User: How does this starting nanobody sit on its target, a bacterial ParE-like toxin domain?

Target: MKIFQMMRFKNYAKKLPRHFQQVVLDAVEDIMANPDAGELKKGDLAGFRVHKFTMGRQLILMAYKVENDSLVLYQAGPHENFYKNLKRYLKEIGG

Starting nanobody: EVQLVESGGGLVEAGGSLRLSCVASGLTVSKYAMAWFRQVPGQEREFVSHISGIFGSTYYADSVKGRFTISRDNAKNAMYLQMNELKPDDTAVYYCAARQRGGGSGLYEESFAFWGQGTQVTVSS

The predicted pose of the binder on its target:
């Protein structure tokens, strides 16, 4: 399975402290092992799945798509404003 | 059934080296995040080092960074901890641990579902 990182996801991960980068990496590996683990979204976000994991004391959401044999990582971050931020991002990149 | 078996502990003089081994069965080492922890009697288990599953990315506690190296041998289904420049403060029982799929943060004891029985490392001054 091939993995692609959209720029917003890549920048988020790059800015994390190194120990949290390991946590995000573990979450990515979880979806690689089971791509259907994330909740399938509807409406404006049709085709996206969102996986939830804990990083420190905080719940983190990770939005991704599975396209053919590829995993495409779009965004990660806390639940607050997550979907609003994701919808804005998708408009910016011309979706 | 998952089993993790540590070996390679022993008595060593300060400044010396040891290599710990963790041989796994019922689990493929290269597919699971794994870690080394250590424990001194009367204290909580202390994180030492972590290696991610598929990507093999490594991370070290500050107290061991530059002295310890975590690695894997996929053919032997084993994880290793090379410990150099050992100090008396490194004396502890060392445990290997493996993360369960879908777990939380990877550096805390509760994020790991599978544990070995431990191997004693004693560093004399």

Advisor: Structures and binding outcomes here are all computed predictions, not measurements. Numbering runs sequentially along each chain.

The nanobody mainly meets a helical face of the target. In CDR2, F55 nestles among target I3, L25, V28, E29 and M32, while the backbone of residues 53 to 55 hydrogen-bonds to target E29. Binder H50 and S57 bond to target Q22, and Y59 rests against target R18, H19 and Q22. In CDR3, R99 forms salt bridges with target D26 and D30, and R101 with D30.

User: Is predicted binding lower or higher after G102P?

Advisor: Neither; essentially the same, so the start remains the current lead. Proline has no backbone NH, and this CDR3 position loses its hydrogen bond to target D30. New bonds from binder S52 and R101 to target E29 may compensate.

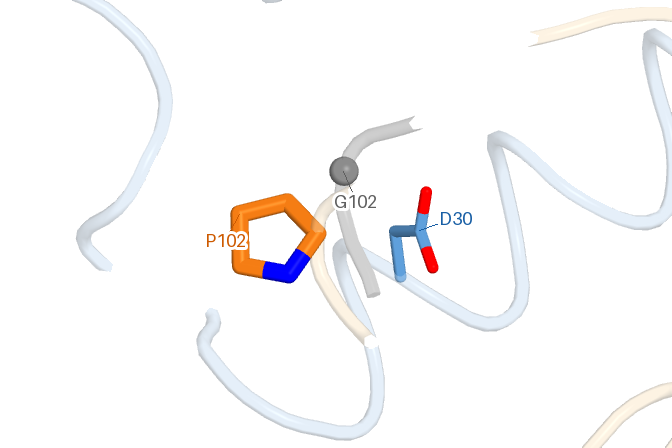
G102P near target D30, with the old side chain gray, the new one orange and target residues blue. Each close-up shows one of several predicted models, with close polar atoms joined by dashes; the text follows the consensus of the predictions, so the two can differ.

User: Where does H50M+F55Y stand relative to the current lead?

Advisor: Far behind in the prediction, with no reliable placement on the target. Methionine cannot reproduce histidine's hydrogen bonds to target Q22 and D26, and tyrosine brings a hydroxyl into a largely nonpolar patch. Either could be responsible.

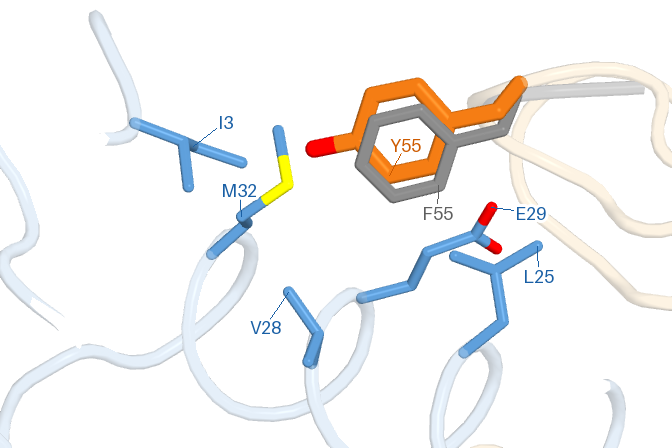
F55Y, overlaid on the earlier pose, with target I3, L25, V28, E29 and M32.

User: What's G53F+L107H likely to do to binding?

Advisor: Likely nothing, so neither mutation is kept. Binder F53 retains the backbone bond to target E29 and leans on target E29 and A33, while H107 touches target H19 as leucine did. Binder S57 and Y59 lose some contact with target Q22, perhaps offsetting the gains.

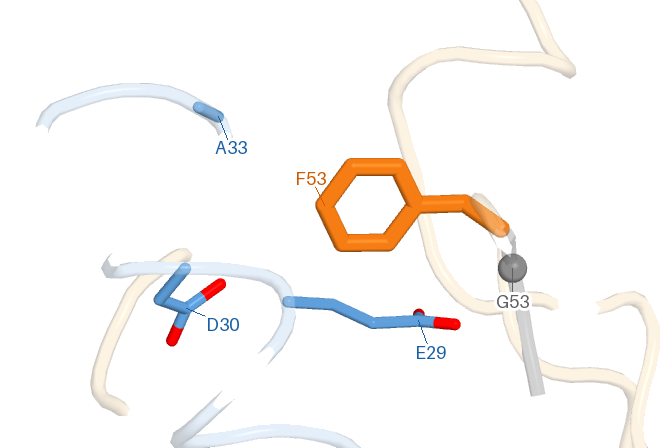
G53F beside target E29, D30 and A33.

User: Is S57M+L107R a poorer binder than the current lead?

Advisor: Yes, it is predicted to be much poorer, and its docking is uncertain. Methionine removes the hydroxyl that bonds to target Q22, and arginine puts a long, charged chain where leucine meets target H19. Their effects cannot be separated.

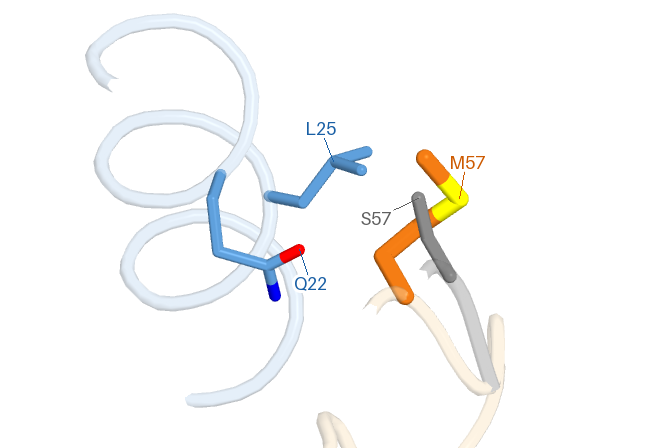
S57M with target Q22 and L25.

User: Is Y59N+G102R worth pursuing for binding?

Advisor: No, it is expected to bind far worse, with no dependable pose. Asparagine offers less surface to target R18, H19 and Q22. Arginine might seem suited to target D30, but could crowd the loop where glycine bonds through its backbone.

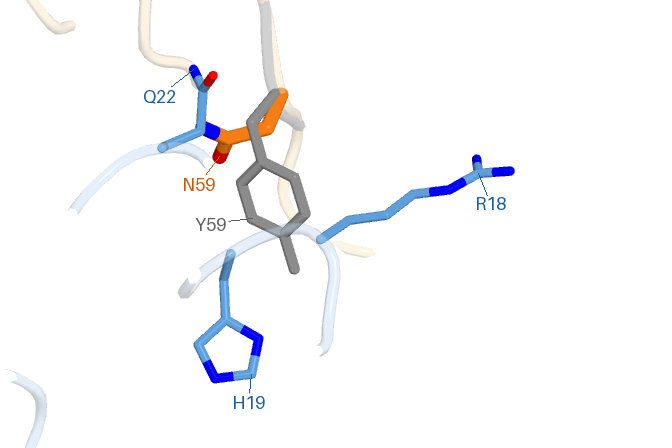
Y59N, overlaid on the earlier pose, with target R18, H19 and Q22.

User: What happens if we go with F55K+G103F?

Advisor: Predicted binding gets much weaker, and no clear arrangement emerges. Lysine puts a charge among target I3, L25 and M32, a plausible cost. However, the step also adds a bulky ring at binder 103, where glycine only grazes target D30.

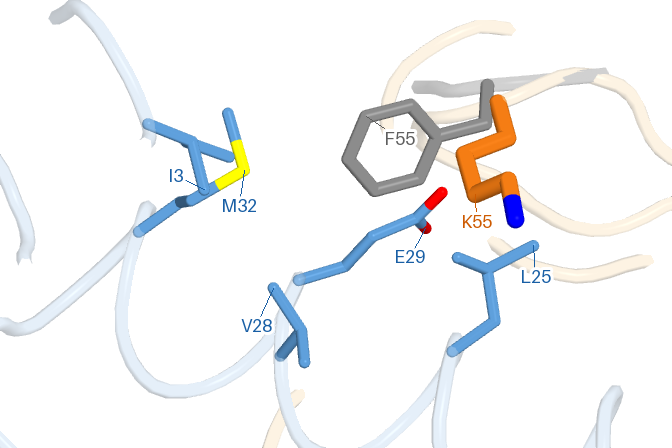
F55K, overlaid on the earlier pose, with target I3, L25, V28, E29 and M32.

User: Is binding lower or higher after R99I+S105V?

Advisor: Much lower, as modelled, and the pose is unresolved. Isoleucine cannot form arginine's salt bridges to target D26 and D30. That is a likely cause, though valine replacing serine beside target V23 may also contribute.

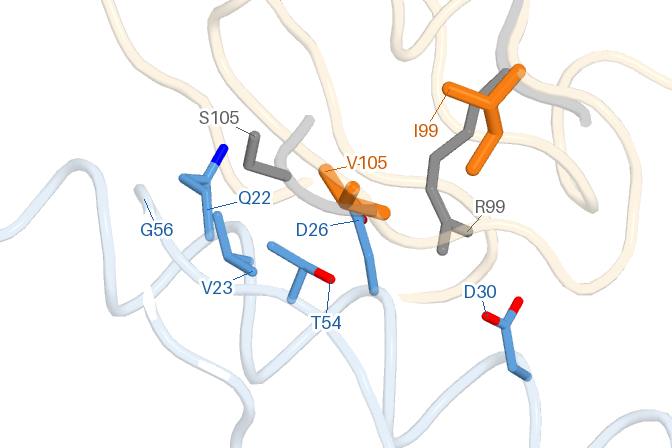
R99I+S105V, overlaid on the earlier pose, near target V23, D26 and D30.

User: Where does I54R stand against the current lead?

Advisor: It is predicted to fall far behind, without a trustworthy pose. Isoleucine lies against target E29 and M32 while its backbone bonds to E29. Arginine could in principle pair with that glutamate, so the result suggests that compact, nonpolar contact matters more here.

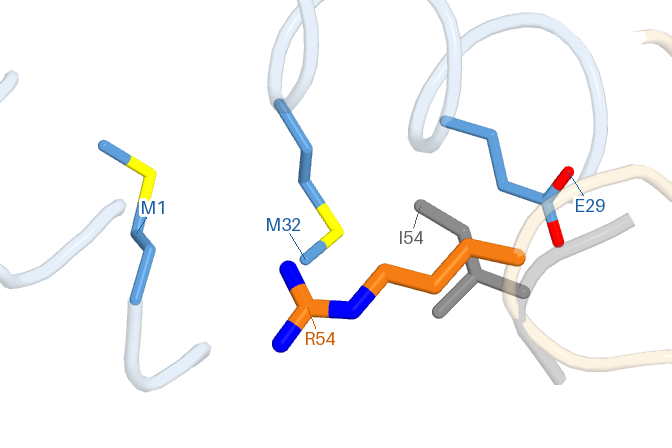
I54R with target M1, E29 and M32.

User: What's G53A+G103S likely to do to binding?

Advisor: Likely enhance it, and this becomes the current lead. Binder A53 keeps the backbone bond to target E29, and S103 makes no lasting contact. Binder S52 gains a bond to target E29, but that also appears in steps with no benefit. Replacing glycines may steady the loops, though neither mutation can be credited alone.

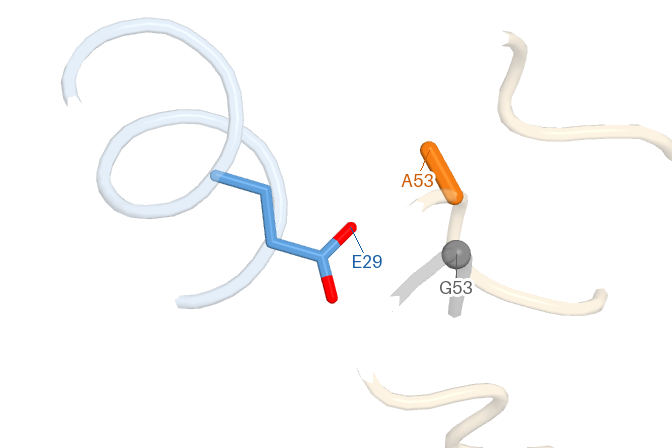
G53A beside target E29.

User: Is I54N+F55Y a poorer binder than this lead?

Advisor: Yes, far poorer by prediction, with no convincing fit. Both mutations add polarity to the CDR2 residues that cover target M32 and its neighbours, which probably suits that nonpolar patch badly.

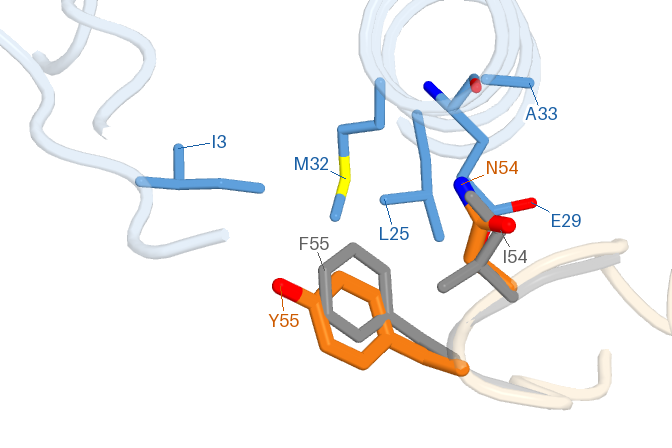
I54N+F55Y, overlaid on the earlier pose, near target I3, L25, E29 and M32.

User: Is Y59L worth pursuing?

Advisor: Yes, it is predicted to bind better and joins the current lead. Leucine touches target R18, H19 and Q22, just as tyrosine does, so the contacts don't explain the gain. A smaller nonpolar side chain may simply fit more comfortably.

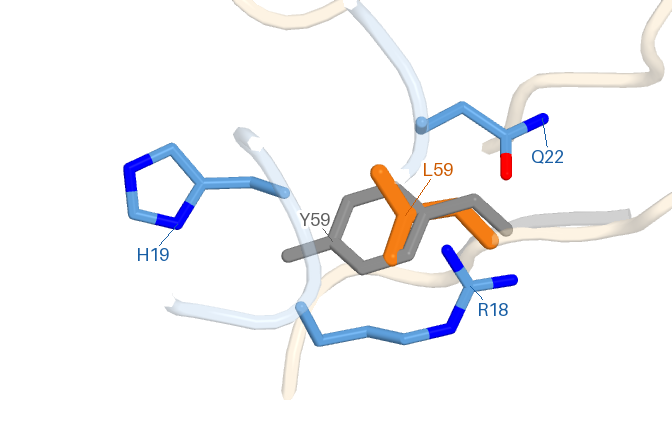
Y59L with target R18, H19 and Q22.

User: What happens with S52N+S57D?

Advisor: Computed binding gets weaker, so the pair is dropped. Binder D57 forms a salt bridge with target R18, and N52 bonds to target Q22 and D26, but serine 52's bond to target E29 disappears. That loss, or the cost of burying polar groups against target L25, may outweigh the additions.

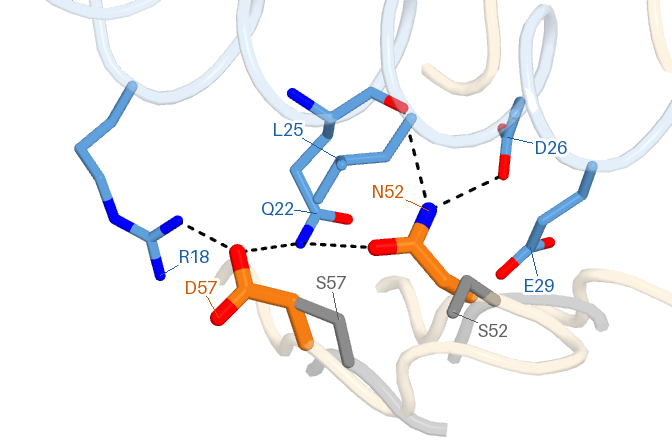
S52N+S57D with target R18, Q22, L25, D26 and E29.

User: Is binding lower or higher after S52T?

Advisor: Higher, in the prediction, and it is carried forward. Threonine keeps the hydrogen bond to target E29 and the contact with L25, and also reaches target Q22, plausibly helped by its extra methyl. In CDR3, R101, L107 and Y108 gain contacts with target A33, V23 and G56, respectively.

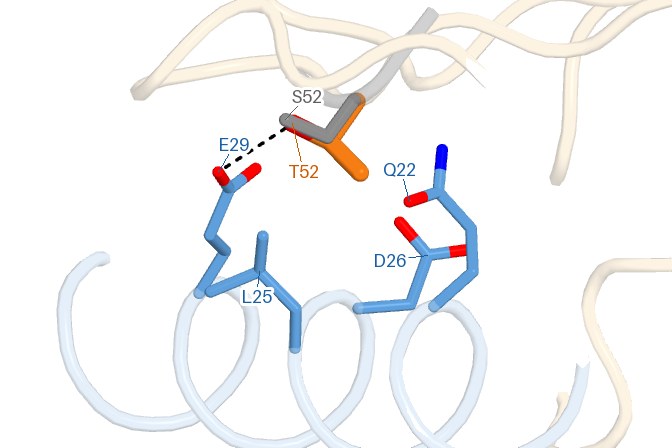
S52T with target Q22, L25, D26 and E29.

User: Where does F55H stand relative to the current lead?

Advisor: Far behind, as computed. Histidine adds a side-chain hydrogen bond to target E29 and still touches M32, but loses target I3 and L25. The polar bond apparently cannot replace phenylalanine's hydrophobic reach.

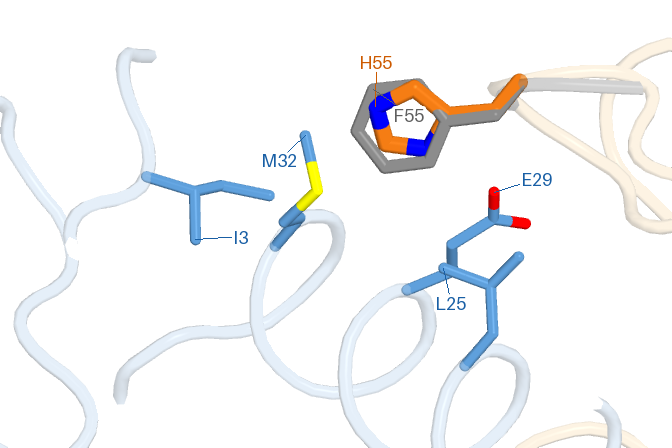
F55H with target I3, L25, E29 and M32.

User: What's G102P likely to do on the current lead?

Advisor: Likely diminish binding, so glycine stays. Glycine now only brushes target D30, and proline makes no sustained contact, while binder Y108 and E110 pick up target R57. The contacts don't explain the decline. Since this mutation is neutral on the starting design, its effect seems to depend on the surrounding sequence.

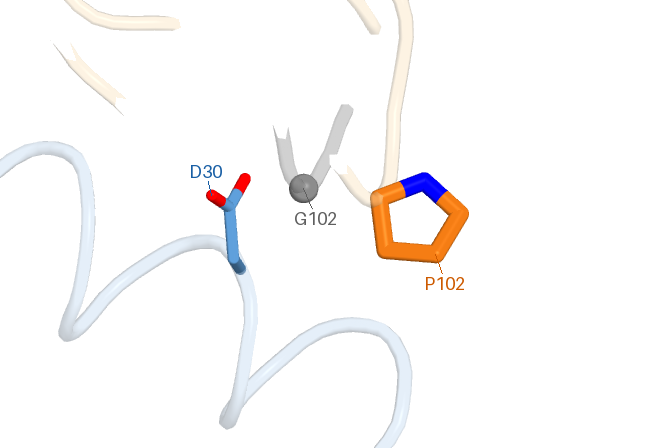
G102P near target D30.

User: Is A33H+L107F a poorer binder?

Advisor: Yes, it is predicted to be much poorer, and cannot be placed with confidence. Both mutations add bulk, in CDR1 where alanine skims target D26, and in CDR3 where leucine meets target H19 and V23. Crowding at either is possible.

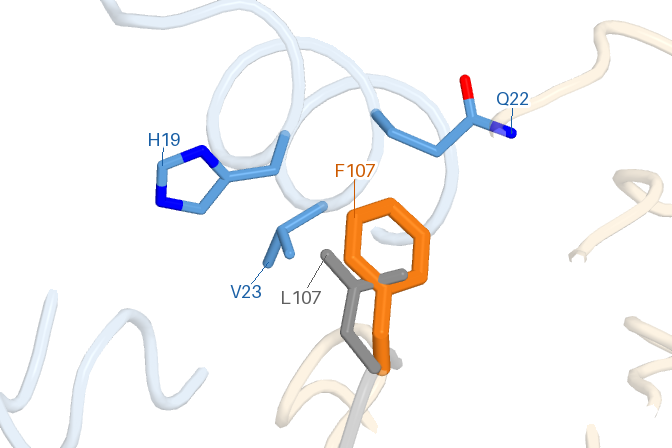
L107F, overlaid on the earlier pose, with target H19, Q22 and V23.

User: Is A33H alone worth pursuing?

Advisor: No, it is expected to bind far worse. Histidine presses against target D26 and E29 and bonds to D30, yet these contacts may come at the cost of crowding or burying acidic groups. This mutation could account for the previous result, leaving L107F's effect unknown.

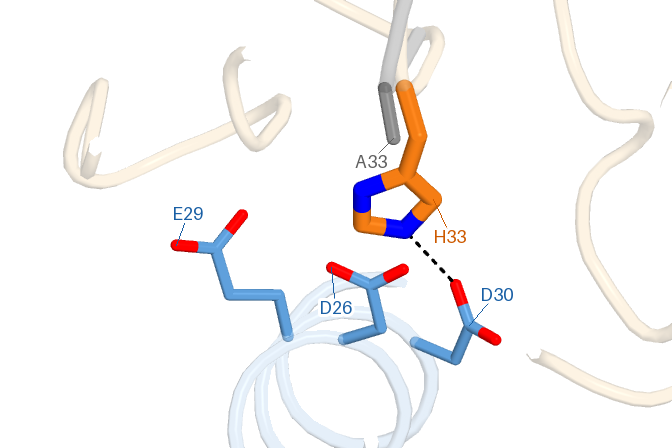
Binder A33H with target D26, E29 and D30.

User: What happens if we go with G104S?

Advisor: Nothing really; predicted binding is roughly unchanged, and it is not kept. Serine rests against target F53, which glycine hardly reaches. Binder E110 gains a salt bridge to target R57 while Y108 loses target G56, possibly an even trade.

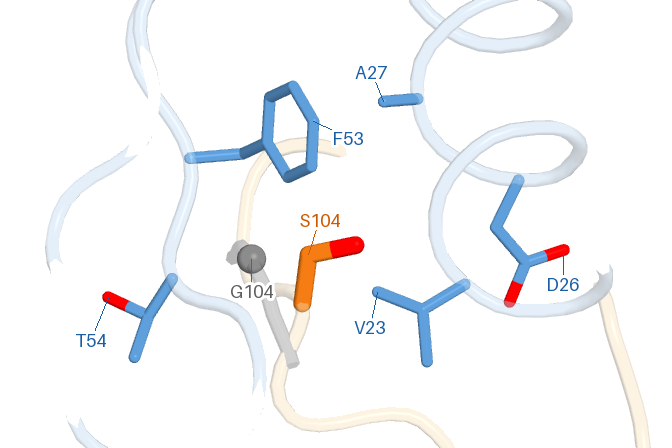
G104S near target F53 and T54.

User: Which design is best overall, and what does this target want?

Advisor: The best carries S52T+G53A+Y59L+G103S. It is predicted to bind far better than the start, with moderate confidence in its interface.

Final nanobody: EVQLVESGGGLVEAGGSLRLSCVASGLTVSKYAMAWFRQVPGQEREFVSHITAIFGSTLYADSVKGRFTISRDNAKNAMYLQMNELKPDDTAVYYCAARQRGSGSGLYEESFAFWGQGTQVTVSS

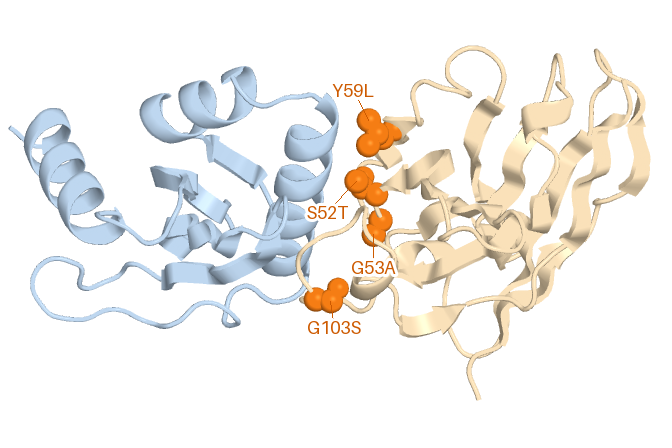
The final complex, with the target pale blue, the binder pale orange and side chains that differ from the start as orange spheres.

The predictions favor a hydrophobic CDR2 tip, with I54 against target M32 and F55 reaching target I3 and L25. Beside it, they favor threonine at binder 52, bonding to target E29 along with the backbone of residues 53 to 55, and leucine at 59 against target R18, H19 and Q22. A53 and S103 are supported only as a pair.

The best design also retains H50 and S57 bonding to target Q22, R99 pairing with target D26 and D30, and L107 against target H19 and V23, though no step tests these individually.

The predictions argue against polar or charged replacements at binder 54 and 55, histidine at binder 33, and proline at 102 in the improved design. Extra hydrogen bonds or salt bridges alone are a poor guide: the modelled gains come from modest changes that preserve the existing fit.